# Designing a minibinder against a DUF1292 domain-containing protein

The target is a DUF1292 domain-containing protein from Bacteroidota.

Target sequence: MSTYADLAVGRYYLITENQGEELILVQPMMETSLAIFSILHDAGEEITYWRKKTDPIAEILEELSDEEALAYELMFDEDEADEDWEDD

Starting binder: SIDSVLRQLENFLKMKVNRFKRKYKGKKGSKKREKAKEKLKEKLHKIVMDSYVFVLAENKEDFTDPEDIEELKERFMRIYNRAIKLLEQQ

Here is the predicted structure of the unmutated complex.
Amino acid sequence: MSTYADLAVGRYYLITENQGEELILVQPMMETSLAIFSILHDAGEEITYWRKKTDPIAEILEELSDEEALAYELMFDEDEADEDWEDD
Amino acid sequence: SIDSVLRQLENFLKMKVNRFKRKYKGKKGSKKREKAKEKLKEKLHKIVMDSYVFVLAENKEDFTDPEDIEELKERFMRIYNRAIKLLEQQ
Repeated sequence: MSTYADLAVGRYYLITENQGEELILVQPMMETSLAIFSILHDAGEEITYWRKKTDPIAEILEELSDEEALAYELMFDEDEADEDWEDD
Repeated sequence: SIDSVLRQLENFLKMKVNRFKRKYKGKKGSKKREKAKEKLKEKLHKIVMDSYVFVLAENKEDFTDPEDIEELKERFMRIYNRAIKLLEQQ
């Protein structure tokens, strides 16, 4: 019964988008009247995407506290995790 | 509004550029930094174009004239170009 309209810009949420999927950490970053642009934090990668506010979310398990969000933001300072393993 | 989306998009791009600069502080000119910069440019371009397409679709009744569509695209591309300028600065 949850939808992306339930998420607030600037907050971090642990959700499952579809039943049986792994938990993902999403962070809405901007919105229109009908849609939300979010970051999905997956295994050190940031995947950005648009969703309609009416798009369903199977479960919103948690909204992160300010302390938890700060910890993740410090980890996300390396938001491009694609390792560059070339010499020097 | 479209203006609000453009403001939010510019803030988002600036945030990403500033995070890149912090991560690679002191590594200016390295091969690793240059590859990461090019990847970031590609990602920012995609984000800007995806946002443009989404906003155009959301407001399609207001954008039937090709000139208006091109003007909207130019507004989004200006945000991208400003972010790239910031990225190329020191």

All structures and outcomes here are computed predictions, and none comes from an experiment.

## Trial 1: V5R/M15H/F54M

The binder substitutions V5R/M15H/F54M score below the starting design, which remains the incumbent. Originally, V5 and M15 in the binder's first helix rest against target T32 and M29, while F54 in the second helix lies against target A35 and W50. The variant cannot be placed reliably on the target. Disturbing several hydrophobic contacts at once may be too much, but no single substitution can be blamed.

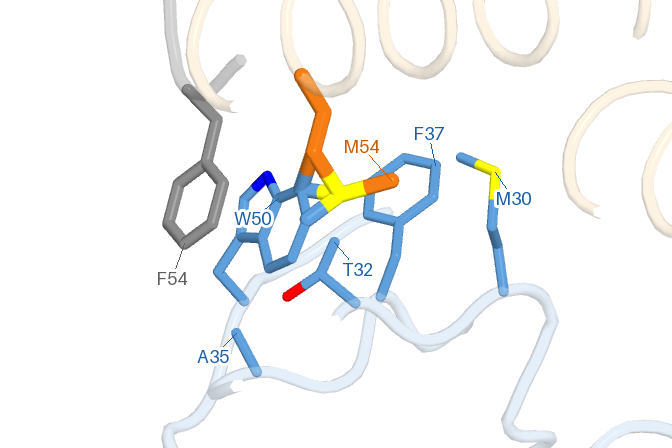
F54M with target M30, T32, A35, F37 and W50, showing the old side chain in gray, the new one in orange and target residues in blue. The close-ups each come from a single predicted structure, whose polar contacts are dashed; the text counts only contacts that most of the models share.

## Trial 2: G26N

G26N scores level with the incumbent and is not kept. Neither glycine nor asparagine at this binder loop position makes a lasting contact, although nearby binder K23 now leans against target E80.

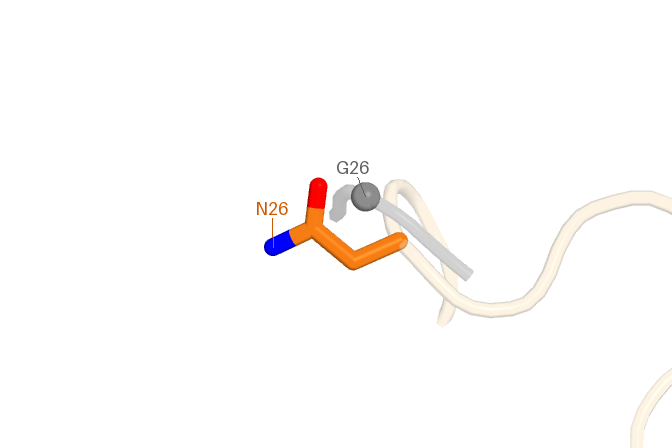
G26N, with no target residue close enough to draw.

## Trial 3: L9I

L9I leaves predicted binding about the same, so the incumbent stands. Both isomers touch target M30 from the first helix. The binder shifts, however, and its V5 and M15 lose their contacts with target T32 and M29.

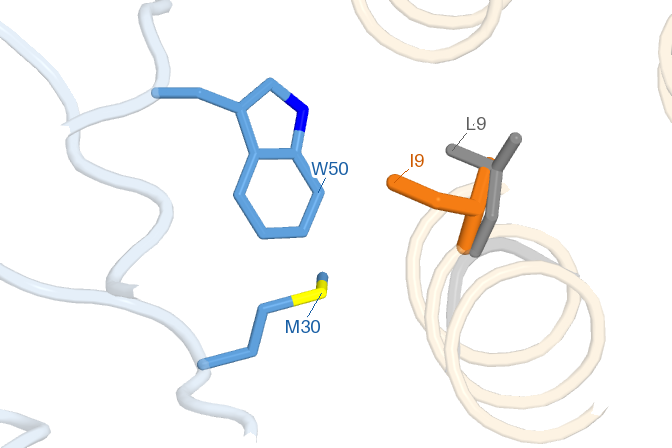
L9I beside target M30 and W50, with the old binder laid onto the new pose.

## Trial 4: K32E

K32E scores alongside the incumbent and is set aside. The pose moves, but neither residue at this second-helix position engages the target consistently, which probably explains why reversing the charge matters so little.

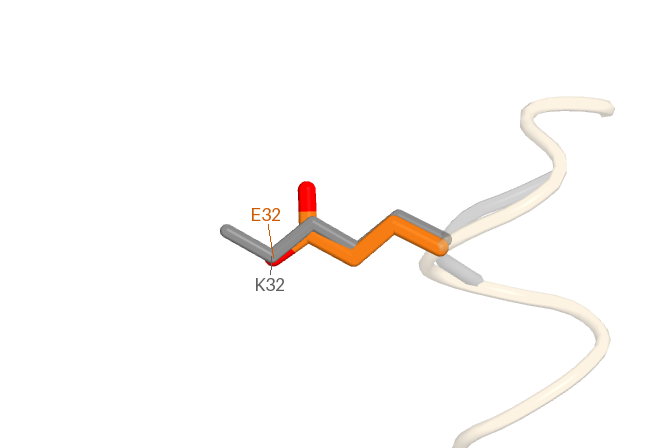
K32E, with the old binder laid onto the new pose and no target residue near enough to draw.

## Trial 5: R33H

Predicted binding is essentially unchanged by R33H, which is not adopted. Like the neighboring binder position, this one has no stable partner on the target before or after.

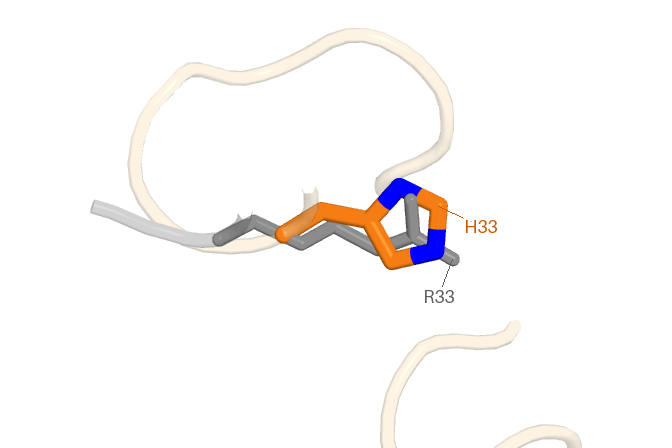
R33H, with no target residue within drawing range.

## Trial 6: D50S

D50S is predicted to boost binding and gives a new incumbent. In the second helix, binder D50 only grazes target W50. Serine both packs against that tryptophan and hydrogen-bonds to it. A small, neutral hydroxyl plausibly fits beside the indole ring better than a carboxylate, which is costly to strip of water.

The pose also adjusts. Binder E58 gains packing and a backbone hydrogen bond at target S33, while binder F12 and I47 lose touch with target I39 and T48, respectively.

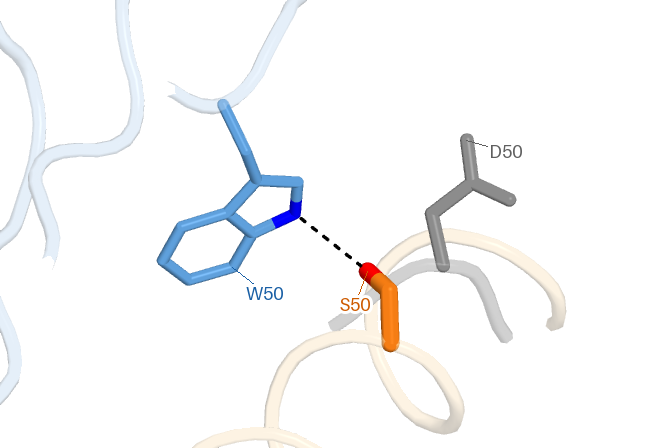
D50S next to target W50.

## Trial 7: F54W

F54W scores above the incumbent and is carried forward. Tryptophan keeps the phenylalanine's contacts with target A35 and W50 and also reaches target K52. Elsewhere, binder R19 gains a salt bridge to target E80. An aromatic ring seems well suited to lying against the target's tryptophan, though the gain cannot be pinned on one contact.

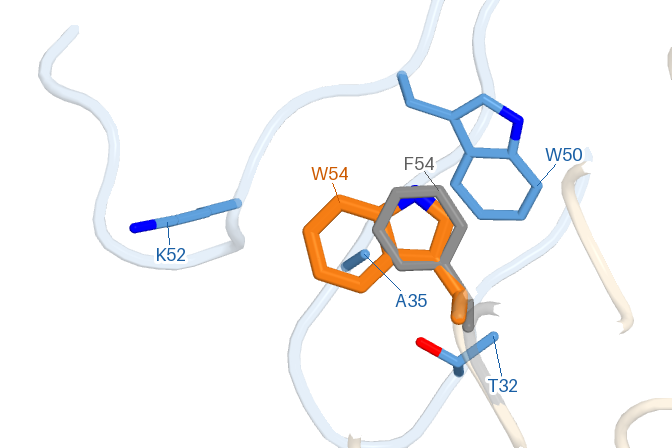
F54W among target T32, A35, W50 and K52.

## Trial 8: W54S

W54S is predicted to diminish binding sharply, and W54 stays. Serine still touches target W50 but reaches neither A35 nor K52. The effect spreads along the helix, as binder S50 and S51 also stop packing against target W50. This suggests that the ring at position 54 helps seat the whole stretch.

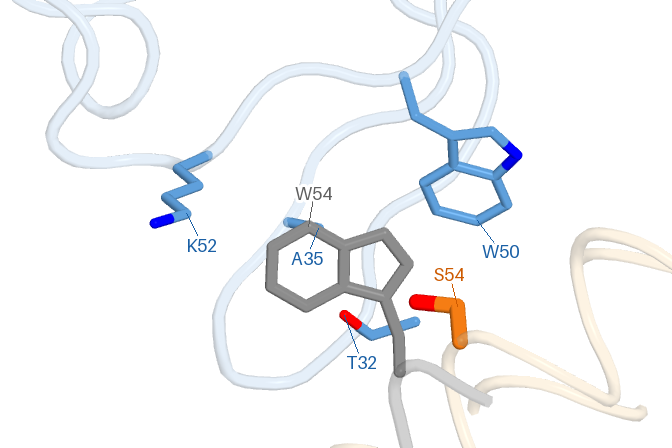
W54S with target T32, A35, W50 and K52.

## Trial 9: K43H/S51A

Together, K43H/S51A score above the incumbent, and both are kept. Binder K43, in the second helix, only brushes target E46 and T48, whereas histidine hydrogen-bonds to T48. Alanine at 51 preserves the serine's packing on target W50, and binder F12 regains target I39. The hydrogen bond may help, as may a nonpolar, helix-favoring residue against the indole, but this trial cannot separate them.

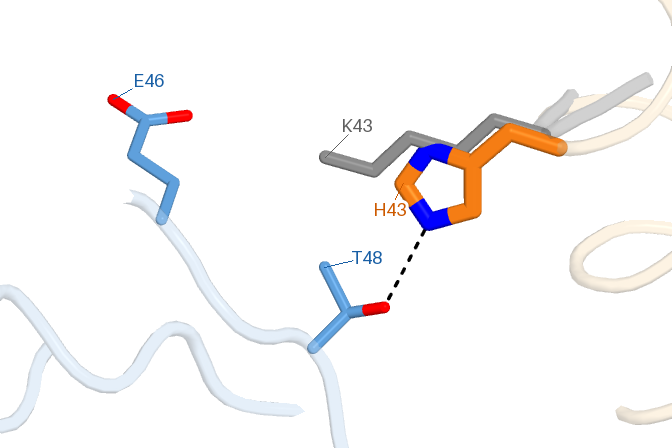
K43H near target E46 and T48.

## Trial 10: R19K

R19K makes no clear difference to predicted binding, so the incumbent keeps its arginine. Either residue forms a salt bridge from the first helix to target E46, suggesting that either positive group serves.

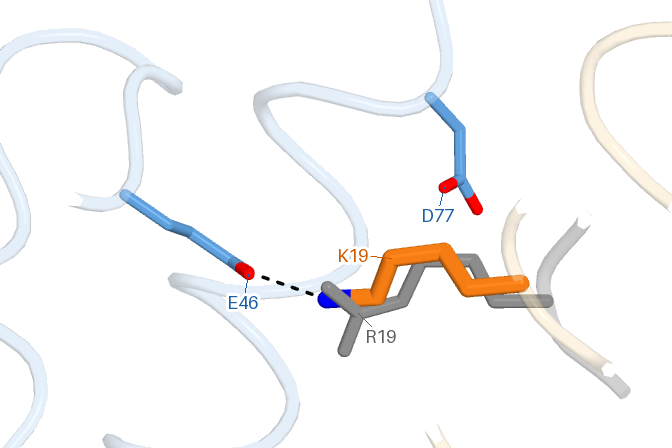
R19K with target E46 and D77.

## Trial 11: G26N

On the current incumbent, G26N again scores about even and is left out. The loop position still has no persistent contact, and binder F12 slips away from target I39 at no evident cost.

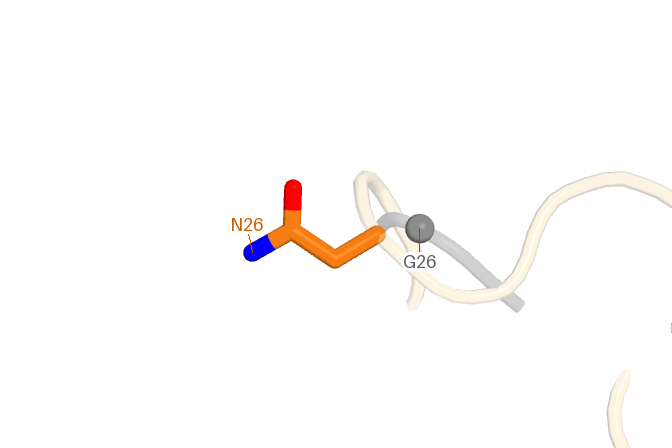
G26N, with no target residue near enough to show.

## Trial 12: K25R

K25R neither boosts nor diminishes predicted binding appreciably, and the incumbent holds. The swap conserves charge in the binder loop, where neither side chain settles against the target.

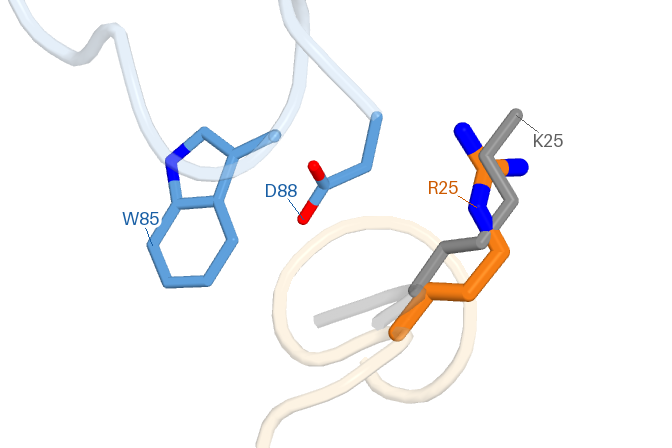
K25R with target W85 and D88.

## Trial 13: V5M/F12L/K27L

V5M/F12L/K27L scores below the incumbent and is dropped. Methionine at 5 touches target T32, as valine does. In the first helix, F12 covers target M29, F37 and I39, while leucine keeps M29 and F37 but trades I39 for M30. In the loop, K27 packs against target D84 and W85 and hydrogen-bonds to their backbone, all of which leucine gives up.

The pose shifts, and binder H43 loses its bond to target T48. Removing an aromatic ring from a hydrophobic patch is a plausible cause, but it is confounded with the other changes.

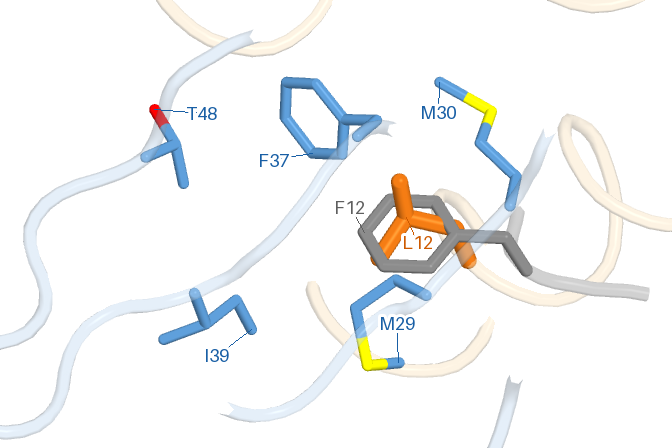
F12L among target M29, M30, F37, I39 and T48.

## Trial 14: K31P

K31P is roughly neutral for predicted binding and is not retained. Binder K31 makes only glancing contact with target D88, and proline makes no steady one. Proline often disrupts helices, but it may be tolerated here because the position is near the start of the second helix.

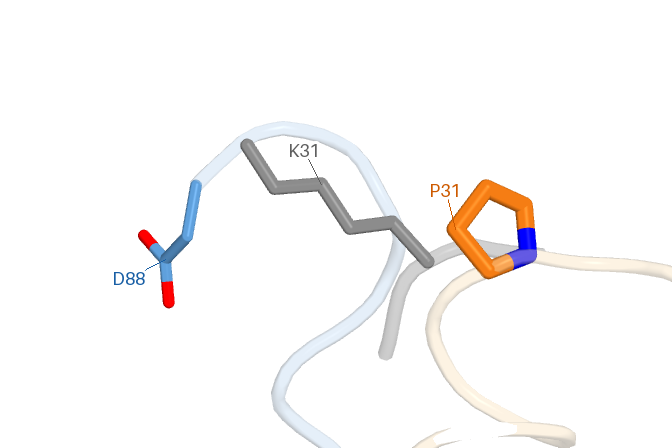
K31P with target D88.

## Trial 15: L9I

This time L9I is predicted to diminish binding, so leucine stays. Both residues pack on target M30, and binder F12 even gains a contact there, so the contacts do not explain the decline. Comparison with trial 3 shows that a substitution's effect can depend on the rest of the design.

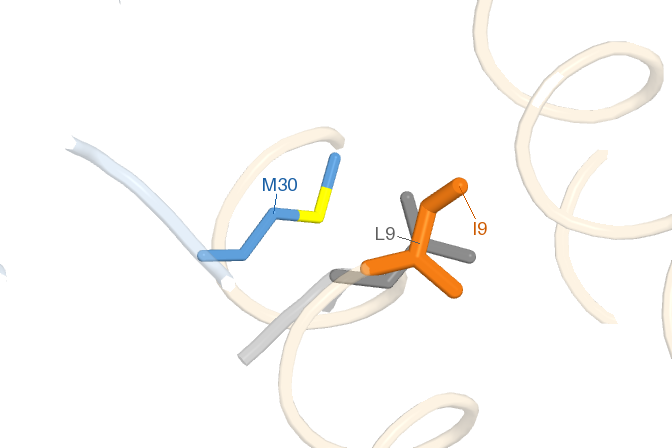
L9I against target M30.

## Trial 16: K27L

Alone, K27L scores on a par with the incumbent and is not taken up. It again removes the packing and backbone hydrogen bonds at target D84 and W85, so these contacts with the acidic tail appear dispensable. The decline in trial 13 therefore more likely involves V5M, F12L or the combination.

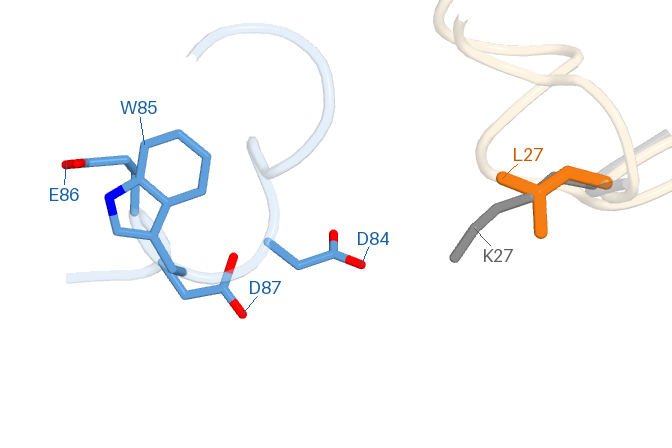
K27L with target D84, W85, E86 and D87.

## Trial 17: V5T/R19K/K25R

V5T/R19K/K25R is predicted to boost binding and becomes the incumbent. Binder V5 packs on target T32, whereas threonine, similar in shape but carrying a hydroxyl, hydrogen-bonds to the backbone of target E31. K19 maintains the salt bridge to target E46, and R25, like the lysine before it, has no regular partner.

Binder Q8, A51 and V55 gain packing on target V9, M30 and T32, respectively, while binder H43 loses its bond to target T48. Since R19K and K25R are each neutral alone, V5T is the likeliest contributor. That remains an inference, because it is not tested by itself.

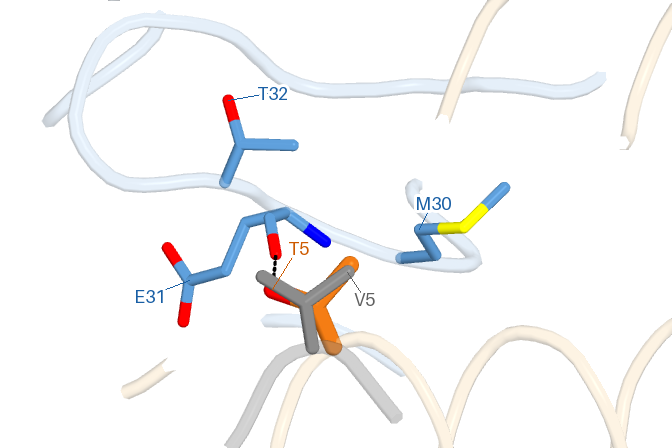
V5T beside target M30, E31 and T32.

## Trial 18: W54H

W54H scores about the same as the incumbent, which keeps W54. Histidine retains the contact with target W50 and loses the one with A35. Set against the large drop with serine in an earlier design, this suggests that a flat ring against target W50 matters more than reaching A35.

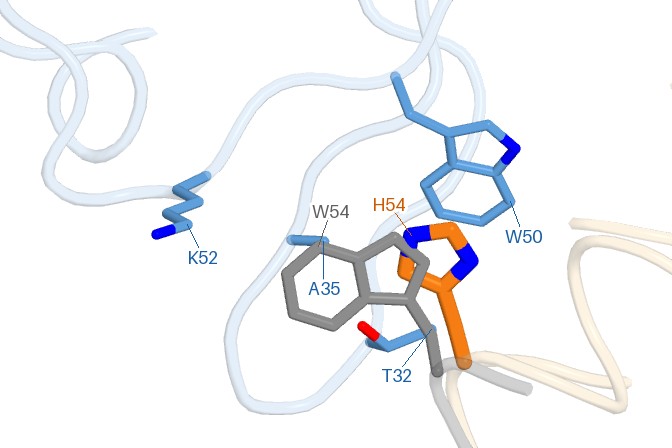
W54H with target T32, A35, W50 and K52.

## Trial 19: G26N/E42Q/I47V

G26N/E42Q/I47V leaves predicted binding much as it is, and none of the three is kept. Binder positions 26 and 42 have no lasting target contact with either residue. At 47, in the second helix, the shorter valine still reaches target F37, as isoleucine does.

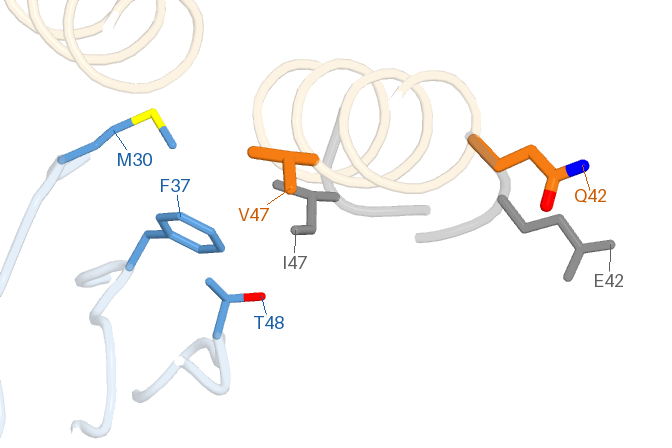
I47V and E42Q, with target M30, F37 and T48.

## The final design

The best design overall comes from trial 17. It carries V5T/R19K/K25R/K43H/D50S/S51A/F54W and scores far above the start, with a confidently predicted interface.

Final binder: SIDSTLRQLENFLKMKVNKFKRKYRGKKGSKKREKAKEKLKEHLHKIVMSAYVWVLAENKEDFTDPEDIEELKERFMRIYNRAIKLLEQQ

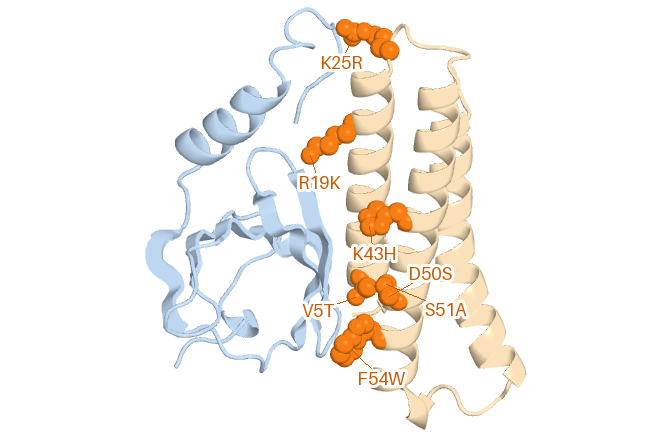
The final complex, with the target in pale blue, the binder in pale orange and side chains that differ from the start as orange spheres.

## What this target wants from a binder

The predictions favor two helices covering the hydrophobic face of the target's strands. Around target W50, they favor an aromatic ring at binder 54 (tryptophan, with histidine comparable) and a small, neutral hydrogen-bonding residue at 50. Alanine at 51 fits against target M30 and W50. Binder L9, F12, M15 and I47 supply nonpolar cover for target M29, M30, F37 and I39.

Polar contacts border this core. Binder T5 and Q8 bond to the backbone of target E31, and binder E58 bonds to the target's T32–L34 loop, with V55 packing on T32. Positive side chains at binder 16 and 19 pair with target E46.

The predictions argue against serine at binder 54, aspartate at 50 and isoleucine at 9. Replacing F12 or M15 also calls for caution, although the evidence comes only from combined substitutions. The changes tried individually in the binder's loop and at the start of its second helix offer no predicted gain, and contacts with the target's acidic tail seem to matter little.